# Mutations in a minibinder against ribonuclease VapC

The target is the bacterial ribonuclease VapC.

Target sequence: MMVVDTSVWIDYVNGVRTAQTDILDRELKQDRVVTGDLIIVEFLQGFRDNKQFQQARRLMDSLEYYDFIGKDMAIKAAQNFRLLRKKGVTIHKTIDVLIATFCIEHGFGLLHNDKEYEQMEKILGLRVRR

Starting binder sequence: MSAPFWMLKAELVRAFRRILRSGLSEEENARAMVEAFREVFEAYGLSPEQQRELVRRFLREFGSQYSPEIVEALKKLL

The two are predicted to dock like this:
């Protein structure tokens, strides 16, 4: 099972062929992709056209859903922020650490196109899908 | 967004996996699978020619994974 970062979702729905979109297409066919509140907000908010928004929503609705946020996950994410800061990693977006923490706690992989997740692999044990 | 056929094929493969796990009869599976295609046609506003092309591409890539009864039911969408 894996979570897919928003930039890979955008490339996928636009038909852009990358190593990441090829992995996504394969894992979707195997029913191995999950989504959640944080991915849905970040993905759907970018669609200005209502028809495109509804099509993107249909895609998200077709996937196994998890609440990524919650008290226990928020505390664990805060601890992961503190560890990353101690290791000298610059944190640009809080949402990225929340997503990574969720993936770690559930044993899910993360498919992404952002080098910041590589540092979370090294320090937090995030499993990055390649 | 103009949804690419590769995305729509992946949606249909997932739907078919869920149908096959549901414990339905072969006849019920075939009907549910045809309905899954019709839902995609409507949701993405596919023209009749786009509908046929999606069915052709799906059968070419995945048709050997399904029973002849399912394949014949899907061919009726052409």
């Amino acid at each position: 099972m894996m979570v897919v970062d928003t930039s890979v979702w955008i490339d996928y729905v636009n038909g852009v062929r990358t190593a990441q979109t090829d992995i996504l297409d394969r894992e979707l066919k195997q029913d191995r992709v999950v989504t959640g509140d944080l991915i849905i907000v970040e993905f759907l908010q970018g669609f200005r056209d209502n028809k495109q928004f509804q099509q993107a929503r249909r895609l998200m609705d077709s996937l196994e859903y998890y609440d990524f946020i919650g008290k226990d996950m928020a505390i664990k994410a805060a601890q992961n922020f503190r560890l990353l800061r101690k290791k000298g990693v610059t944190i640009h977006k809080t949402i990225d650490v929340l997503i990574a923490t969720f993936c770690i706690e559930h044993g899910f992989g993360l498919l992404h196109n952002d080098k910041e997740y590589e540092q979370m692999e090294k320090i937090l044990g995030l499993r990055v899908r390649r | 967004m103009s949804a690419p056929f590769w995305m729509l094929k992946a949606e249909l493969v997932r739907a078919f996996r869920r149908i096959l796990r549901s414990g339905l009869s072969e006849e019920e599976n075939a009907r549910a699978m045809v309905e899954a295609f019709r839902e995609v046609f409507e949701a993405y506003g596919l023209s009749p020619e786009q509908q046929r092309e999606l069915v052709r591409r799906f059968l070419r890539e995945f048709g050997s994974q399904y029973s002849p009864e399912i394949v014949e039911a899907l061919k009726k969408l052409l």

All structures and effects on binding described here are computed by a model, not measured.

## R18N

Arg18, in the binder's first helix, forms a salt bridge with target Asp31 and a hydrogen bond to the backbone of target Ser62. With asparagine in its place, predicted affinity decreases sharply, and no reliable binding mode emerges. Being short and neutral, asparagine probably cannot serve both partners. The starting design remains the template, the best design so far, on which the next variant is built.

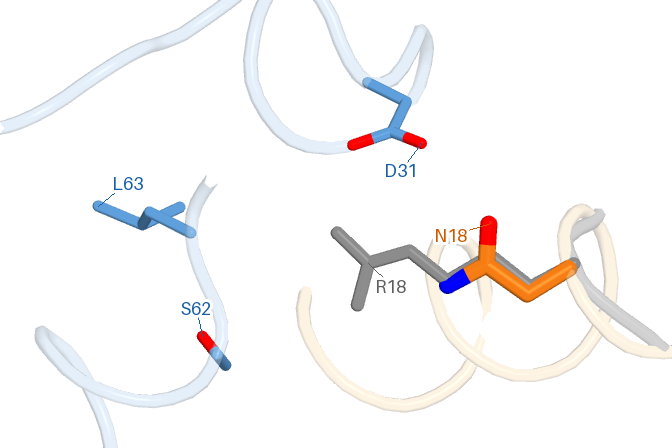
R18N laid onto the template's pose near target Asp31, Ser62 and Leu63, with the old side chain gray, the new one orange and target residues blue. Here and below, any dashes link polar atoms that lie close in one sampled model; the discussion ignores those that don't recur across predictions.

## M1S

The binder's N-terminal Met1 rests against target Val13, Phe47, Gln52 and Gln55, and its backbone hydrogen-bonds to Gln52. Serine is predicted to be very harmful, leaving the placement of the binder uncertain. A small polar side chain presumably cannot cover the surface that methionine buries.

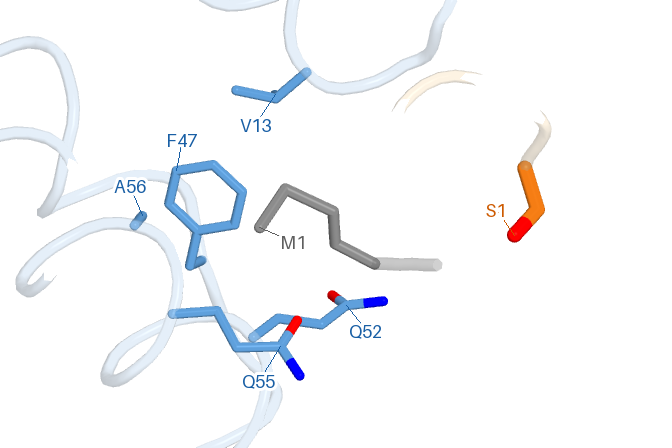
M1S superimposed on the template's pose, with target Val13, Phe47, Gln52 and Gln55.

## W6Y

Trp6, in the binder's first helix, lies against target Tyr12, Gly15, Arg17, Thr21 and Asp25. The modelled interface improves with tyrosine, and this variant becomes the template.

Tyr6 keeps the packing on Tyr12 and Gly15 and adds a hydrogen bond to the Tyr12 backbone. Elsewhere, binder Met1 loses its Val13 contact and its hydrogen bond to Gln52, and binder Glu61 loses a salt bridge with target Lys29. A smaller ring with a well-placed hydrogen bond seems to suit this site better than broad coverage.

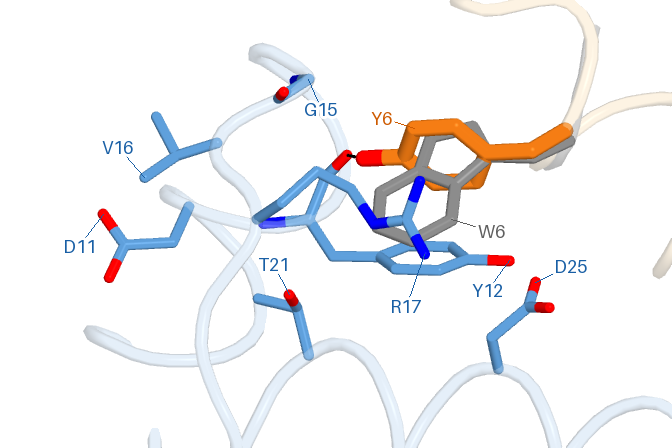
W6Y with target Tyr12, Gly15, Arg17, Thr21 and Asp25.

## K9Q, V13H and R60A

Binder Val13, in the first helix, packs against target Lys29, while Lys9 and Arg60 have no persistent contact with the target. Together the mutations are predicted to impair binding, so the template is unchanged.

His13 still meets Lys29, and Gln9 and Ala60 stay out of contact. Binder Glu61 regains its salt bridge and the backbone of binder Ala43 bonds to target Gln55, but binder Arg17 stops packing on target Gln30. These mixed changes do not single out a cause.

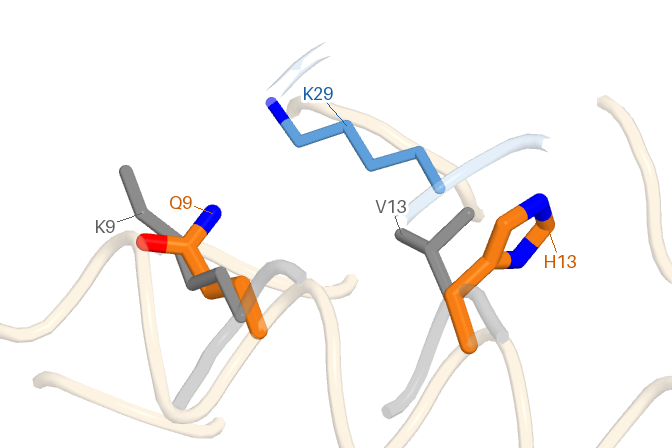
V13H and K9Q, with target Lys29.

## P4L

Pro4, in the binder's N-terminal loop, sits against target Val13. Leucine causes a large decrease in predicted affinity, and the model cannot settle on a complex. Both residues are nonpolar, so what matters may be proline's compact ring or the way it restrains the backbone.

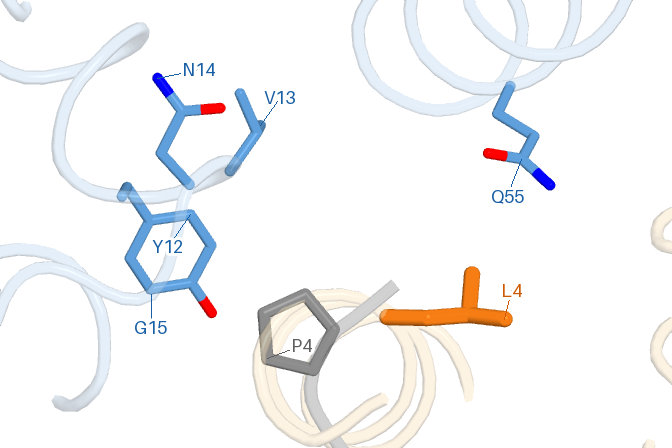
P4L beside target Tyr12, Val13, Asn14, Gly15 and Gln55.

## A3S, Y6W and F62L

Binder Ala3 makes no lasting target contact, Tyr6 packs on target Tyr12 and Gly15 and bonds to the Tyr12 backbone, and Phe62, in the third helix, leans on target Lys29. The combination is predicted to be severely harmful, with no dependable pose.

Restoring tryptophan undoes the earlier gain, but the starting design docks with Trp6. The polar Ser3 or the loss of the ring at position 62 therefore probably contributes too.

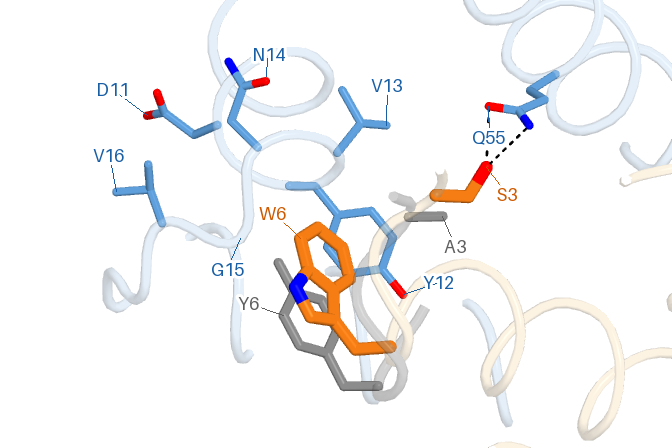
Y6W and A3S near target Tyr12, Val13, Gly15 and Gln55.

## M7K, A10L and R18L

All of these positions lie in the binder's first helix. Met7 packs on target Tyr12 and Val13, Ala10 touches Lys29, and Arg18 engages Asp31 and the Ser62 backbone. The modelled interface deteriorates so much that no trustworthy arrangement remains.

Each mutation could be at fault: Lys7 brings charge to a nonpolar patch, Leu10 adds bulk, and Leu18 can form neither of the polar bonds that arginine's side chain makes.

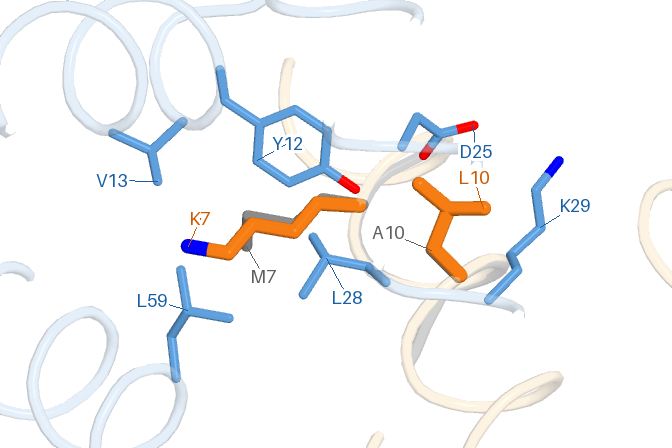
A10L and M7K overlaid on the template's pose, with target Tyr12, Val13, Leu28, Lys29 and Leu59.

## E61F

Glu61, in the binder's third helix, only grazes target Lys29 in the template. Phenylalanine is predicted to impair binding greatly, and the binder has no well-defined position. So faint a contact hardly explains the loss, although an acid near the lysine may still help electrostatically.

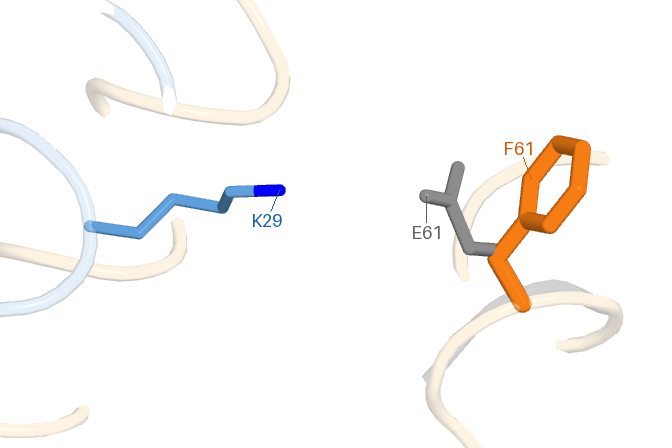
E61F placed on the template's pose beside target Lys29.

## M7L

Binder Met7 covers target Tyr12 and Val13. Predicted affinity decreases steeply when leucine replaces it. Leu7 touches the same residues, so the contacts alone do not account for the result. Methionine's flexible, unbranched chain may fit this surface more closely than a branched one.

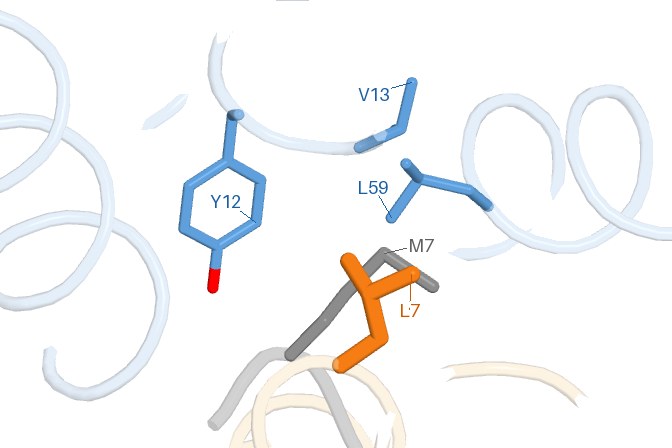
M7L with target Tyr12, Val13 and Leu59.

## K9Q, A43G and I70A

Ala43, in the binder's second helix, packs on target Arg58, whereas Lys9 in the first helix and Ile70 in the fourth have no regular target contact. This set is predicted to be helpful, and all three mutations enter the template.

Gly43 just brushes Arg58, and Gln9 and Ala70 remain uninvolved. However, binder Met7 now reaches target Leu59, Glu11 packs on Ser62, and the Tyr44 backbone bonds to Gln55, while Ala10 loosens from Lys29. The binder may be settling differently against the target helix that carries Gln55 to Ser62, though no single mutation can be credited.

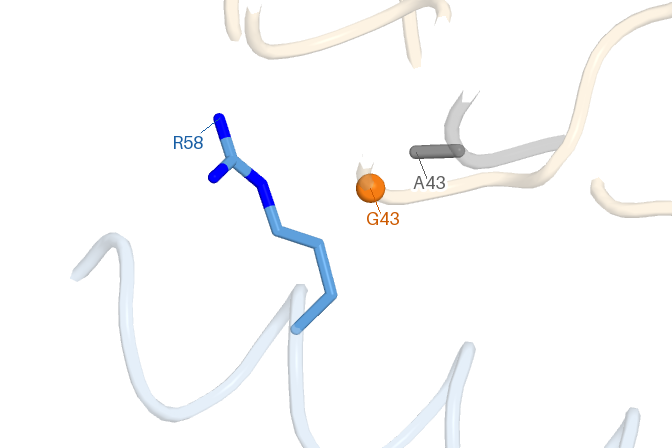
A43G next to target Arg58.

## R14V

Arg14, in the binder's first helix, packs on target Leu28 and Asp31 and hydrogen-bonds to Ser62 and the Leu28 backbone. Valine is predicted to be highly harmful, and no convincing complex forms. It likely fails because it has neither the reach nor the hydrogen-bond donors to link these residues.

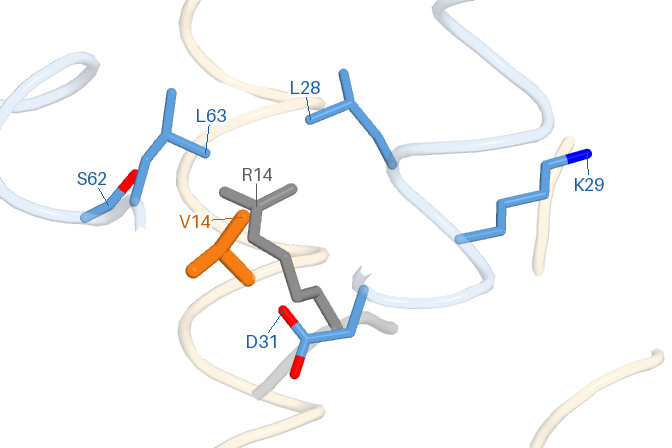
R14V among target Leu28, Lys29, Asp31, Ser62 and Leu63.

## R17W

One helical turn further along, binder Arg17 packs against target Gln30 and hydrogen-bonds to it. With tryptophan, the modelled interface deteriorates markedly. The binder shifts, and Trp17 lies against target Asp31 instead. A bulky, rigid ring appears to be a poor substitute for a flexible polar chain here.

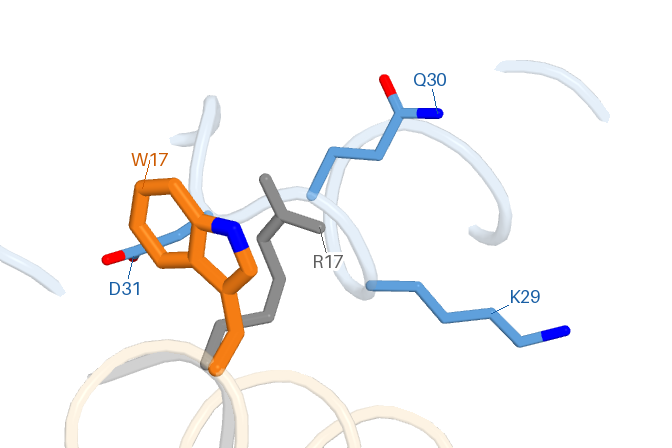
R17W with target Lys29, Gln30 and Asp31.

## R14H

Histidine replaces binder Arg14, which links target Leu28, Asp31 and Ser62. Predicted affinity decreases drastically, and the docking becomes unreliable. Histidine can hydrogen-bond but is shorter and mostly uncharged, so polarity alone seems insufficient at this position.

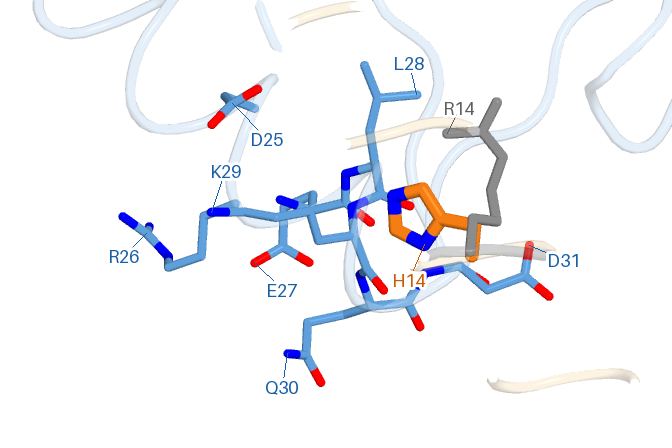
R14H laid onto the template's pose, near target Leu28, Lys29, Gln30 and Asp31.

## V13L, R14M and F62Y

Binder Val13 and Phe62 both pack on target Lys29, next to where Arg14 contacts Leu28, Asp31 and Ser62. These mutations are predicted to impair binding severely, and the model finds no credible pose.

Methionine offers much of arginine's length without its charged, hydrogen-bonding tip. That fits the other results at position 14, but the larger side chains around Lys29 may share the blame.

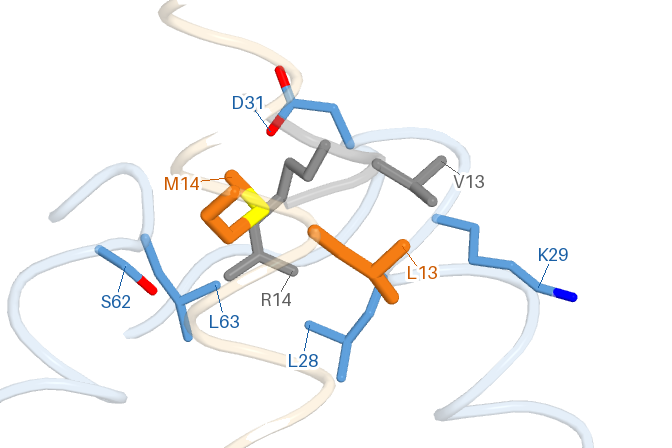
R14M and V13L with target Leu28, Lys29, Asp31 and Ser62.

## A3G, A10Q and R21K

In the template, these binder residues make only light contact: Ala3 with target Gln55, Ala10 with Tyr12, Asp25, Leu28 and Lys29, and Arg21 with Asp31. The modelled interface deteriorates badly, leaving no clear binding mode.

Glutamine may crowd the residues surrounding position 10, glycine may loosen the N-terminal loop, and lysine may reach Asp31 less well. Their effects cannot be separated.

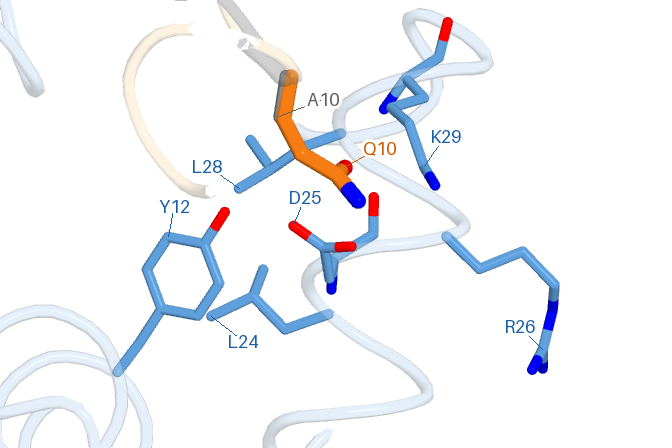
A10Q superimposed on the template's pose, with target Tyr12, Asp25, Leu28 and Lys29.

## A3L

Ala3, in the binder's N-terminal loop, skims target Gln55. Predicted affinity increases with leucine, which is carried forward into the template.

Leu3 packs properly against Gln55, probably filling space that alanine leaves open. The gain comes even though binder Tyr6 loses a hydrogen bond to the backbone of target Gly15, and Arg14 loses its bond to the Leu28 backbone.

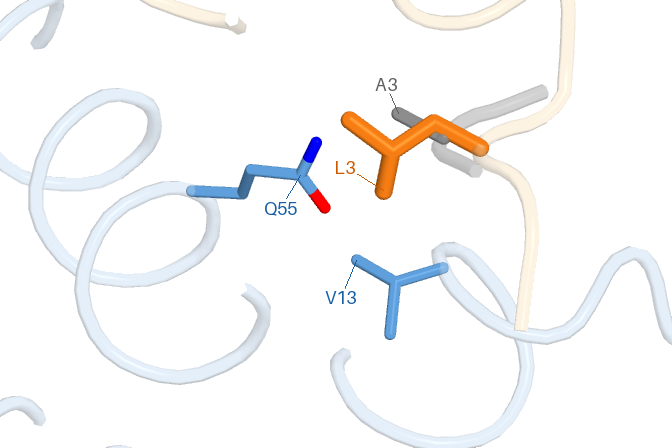
A3L beside target Val13 and Gln55.

## E11R

Glu11, in the binder's first helix, forms a salt bridge with target Arg58 and packs on Ser62. Reversing its charge is predicted to be very harmful, and the binder cannot be placed with confidence. The likely reason is that an attractive pair gives way to repulsion between arginines. The template keeps Glu11.

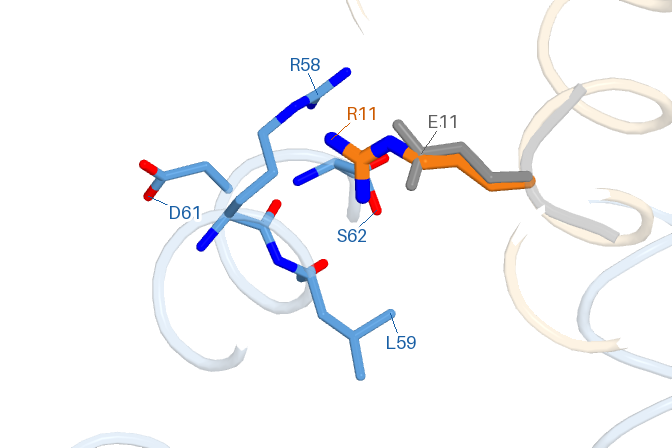
E11R near target Arg58, Leu59, Asp61 and Ser62.

## The resulting design

The best design carries A3L, W6Y, K9Q, A43G and I70A. Its predicted binding is far better than that of the starting design, and its interface is modelled with confidence.

Final binder sequence: MSLPFYMLQAELVRAFRRILRSGLSEEENARAMVEAFREVFEGYGLSPEQQRELVRRFLREFGSQYSPEAVEALKKLL

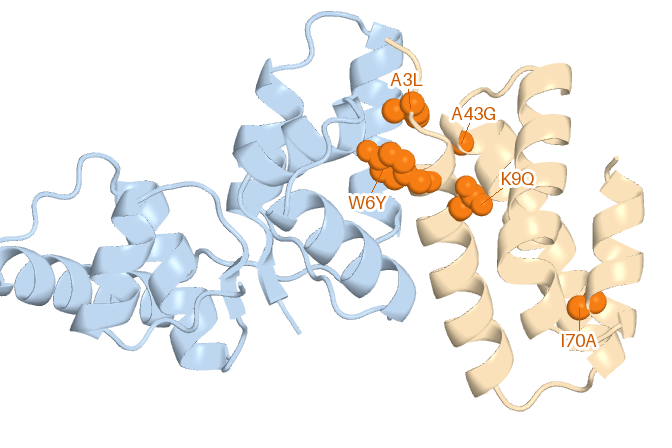
The whole final complex, with the target pale blue, the binder pale orange and the side chains that differ from the start as orange spheres.

## What VapC wants from a binder

The predictions favor a closely fitted, largely nonpolar N-terminal region. Binder Leu3 packs on target Gln55, Pro4 on Val13, and Met7 on Tyr12, Val13 and Leu59. Position 6 does better with tyrosine, which bonds to the target's Tyr12 backbone, than with tryptophan. Shape appears to matter as well as hydrophobicity, since leucine is favored at position 3 but strongly disfavored at 4 and 7.

Further along the first helix, the predictions favor long, charged side chains. Binder Glu11 pairs with target Arg58, Arg14 spans Leu28, Asp31 and Ser62, Arg17 bonds to Gln30, and Arg18 and Arg21 form salt bridges with Asp31. Around this core, binder Val13 and Phe62 pack on target Lys29, and Tyr44 lies along Gln55, Arg58 and Leu59.

The mutations to avoid, on these predictions, are those that shorten or neutralize the arginines at 14, 17 and 18, or reverse the charge at 11. Serine at position 1 and phenylalanine at 61 are also disfavored, although neither position makes a firm contact in the final model. Larger residues at 10 and 13 deserve caution, but that evidence comes only from combined mutations.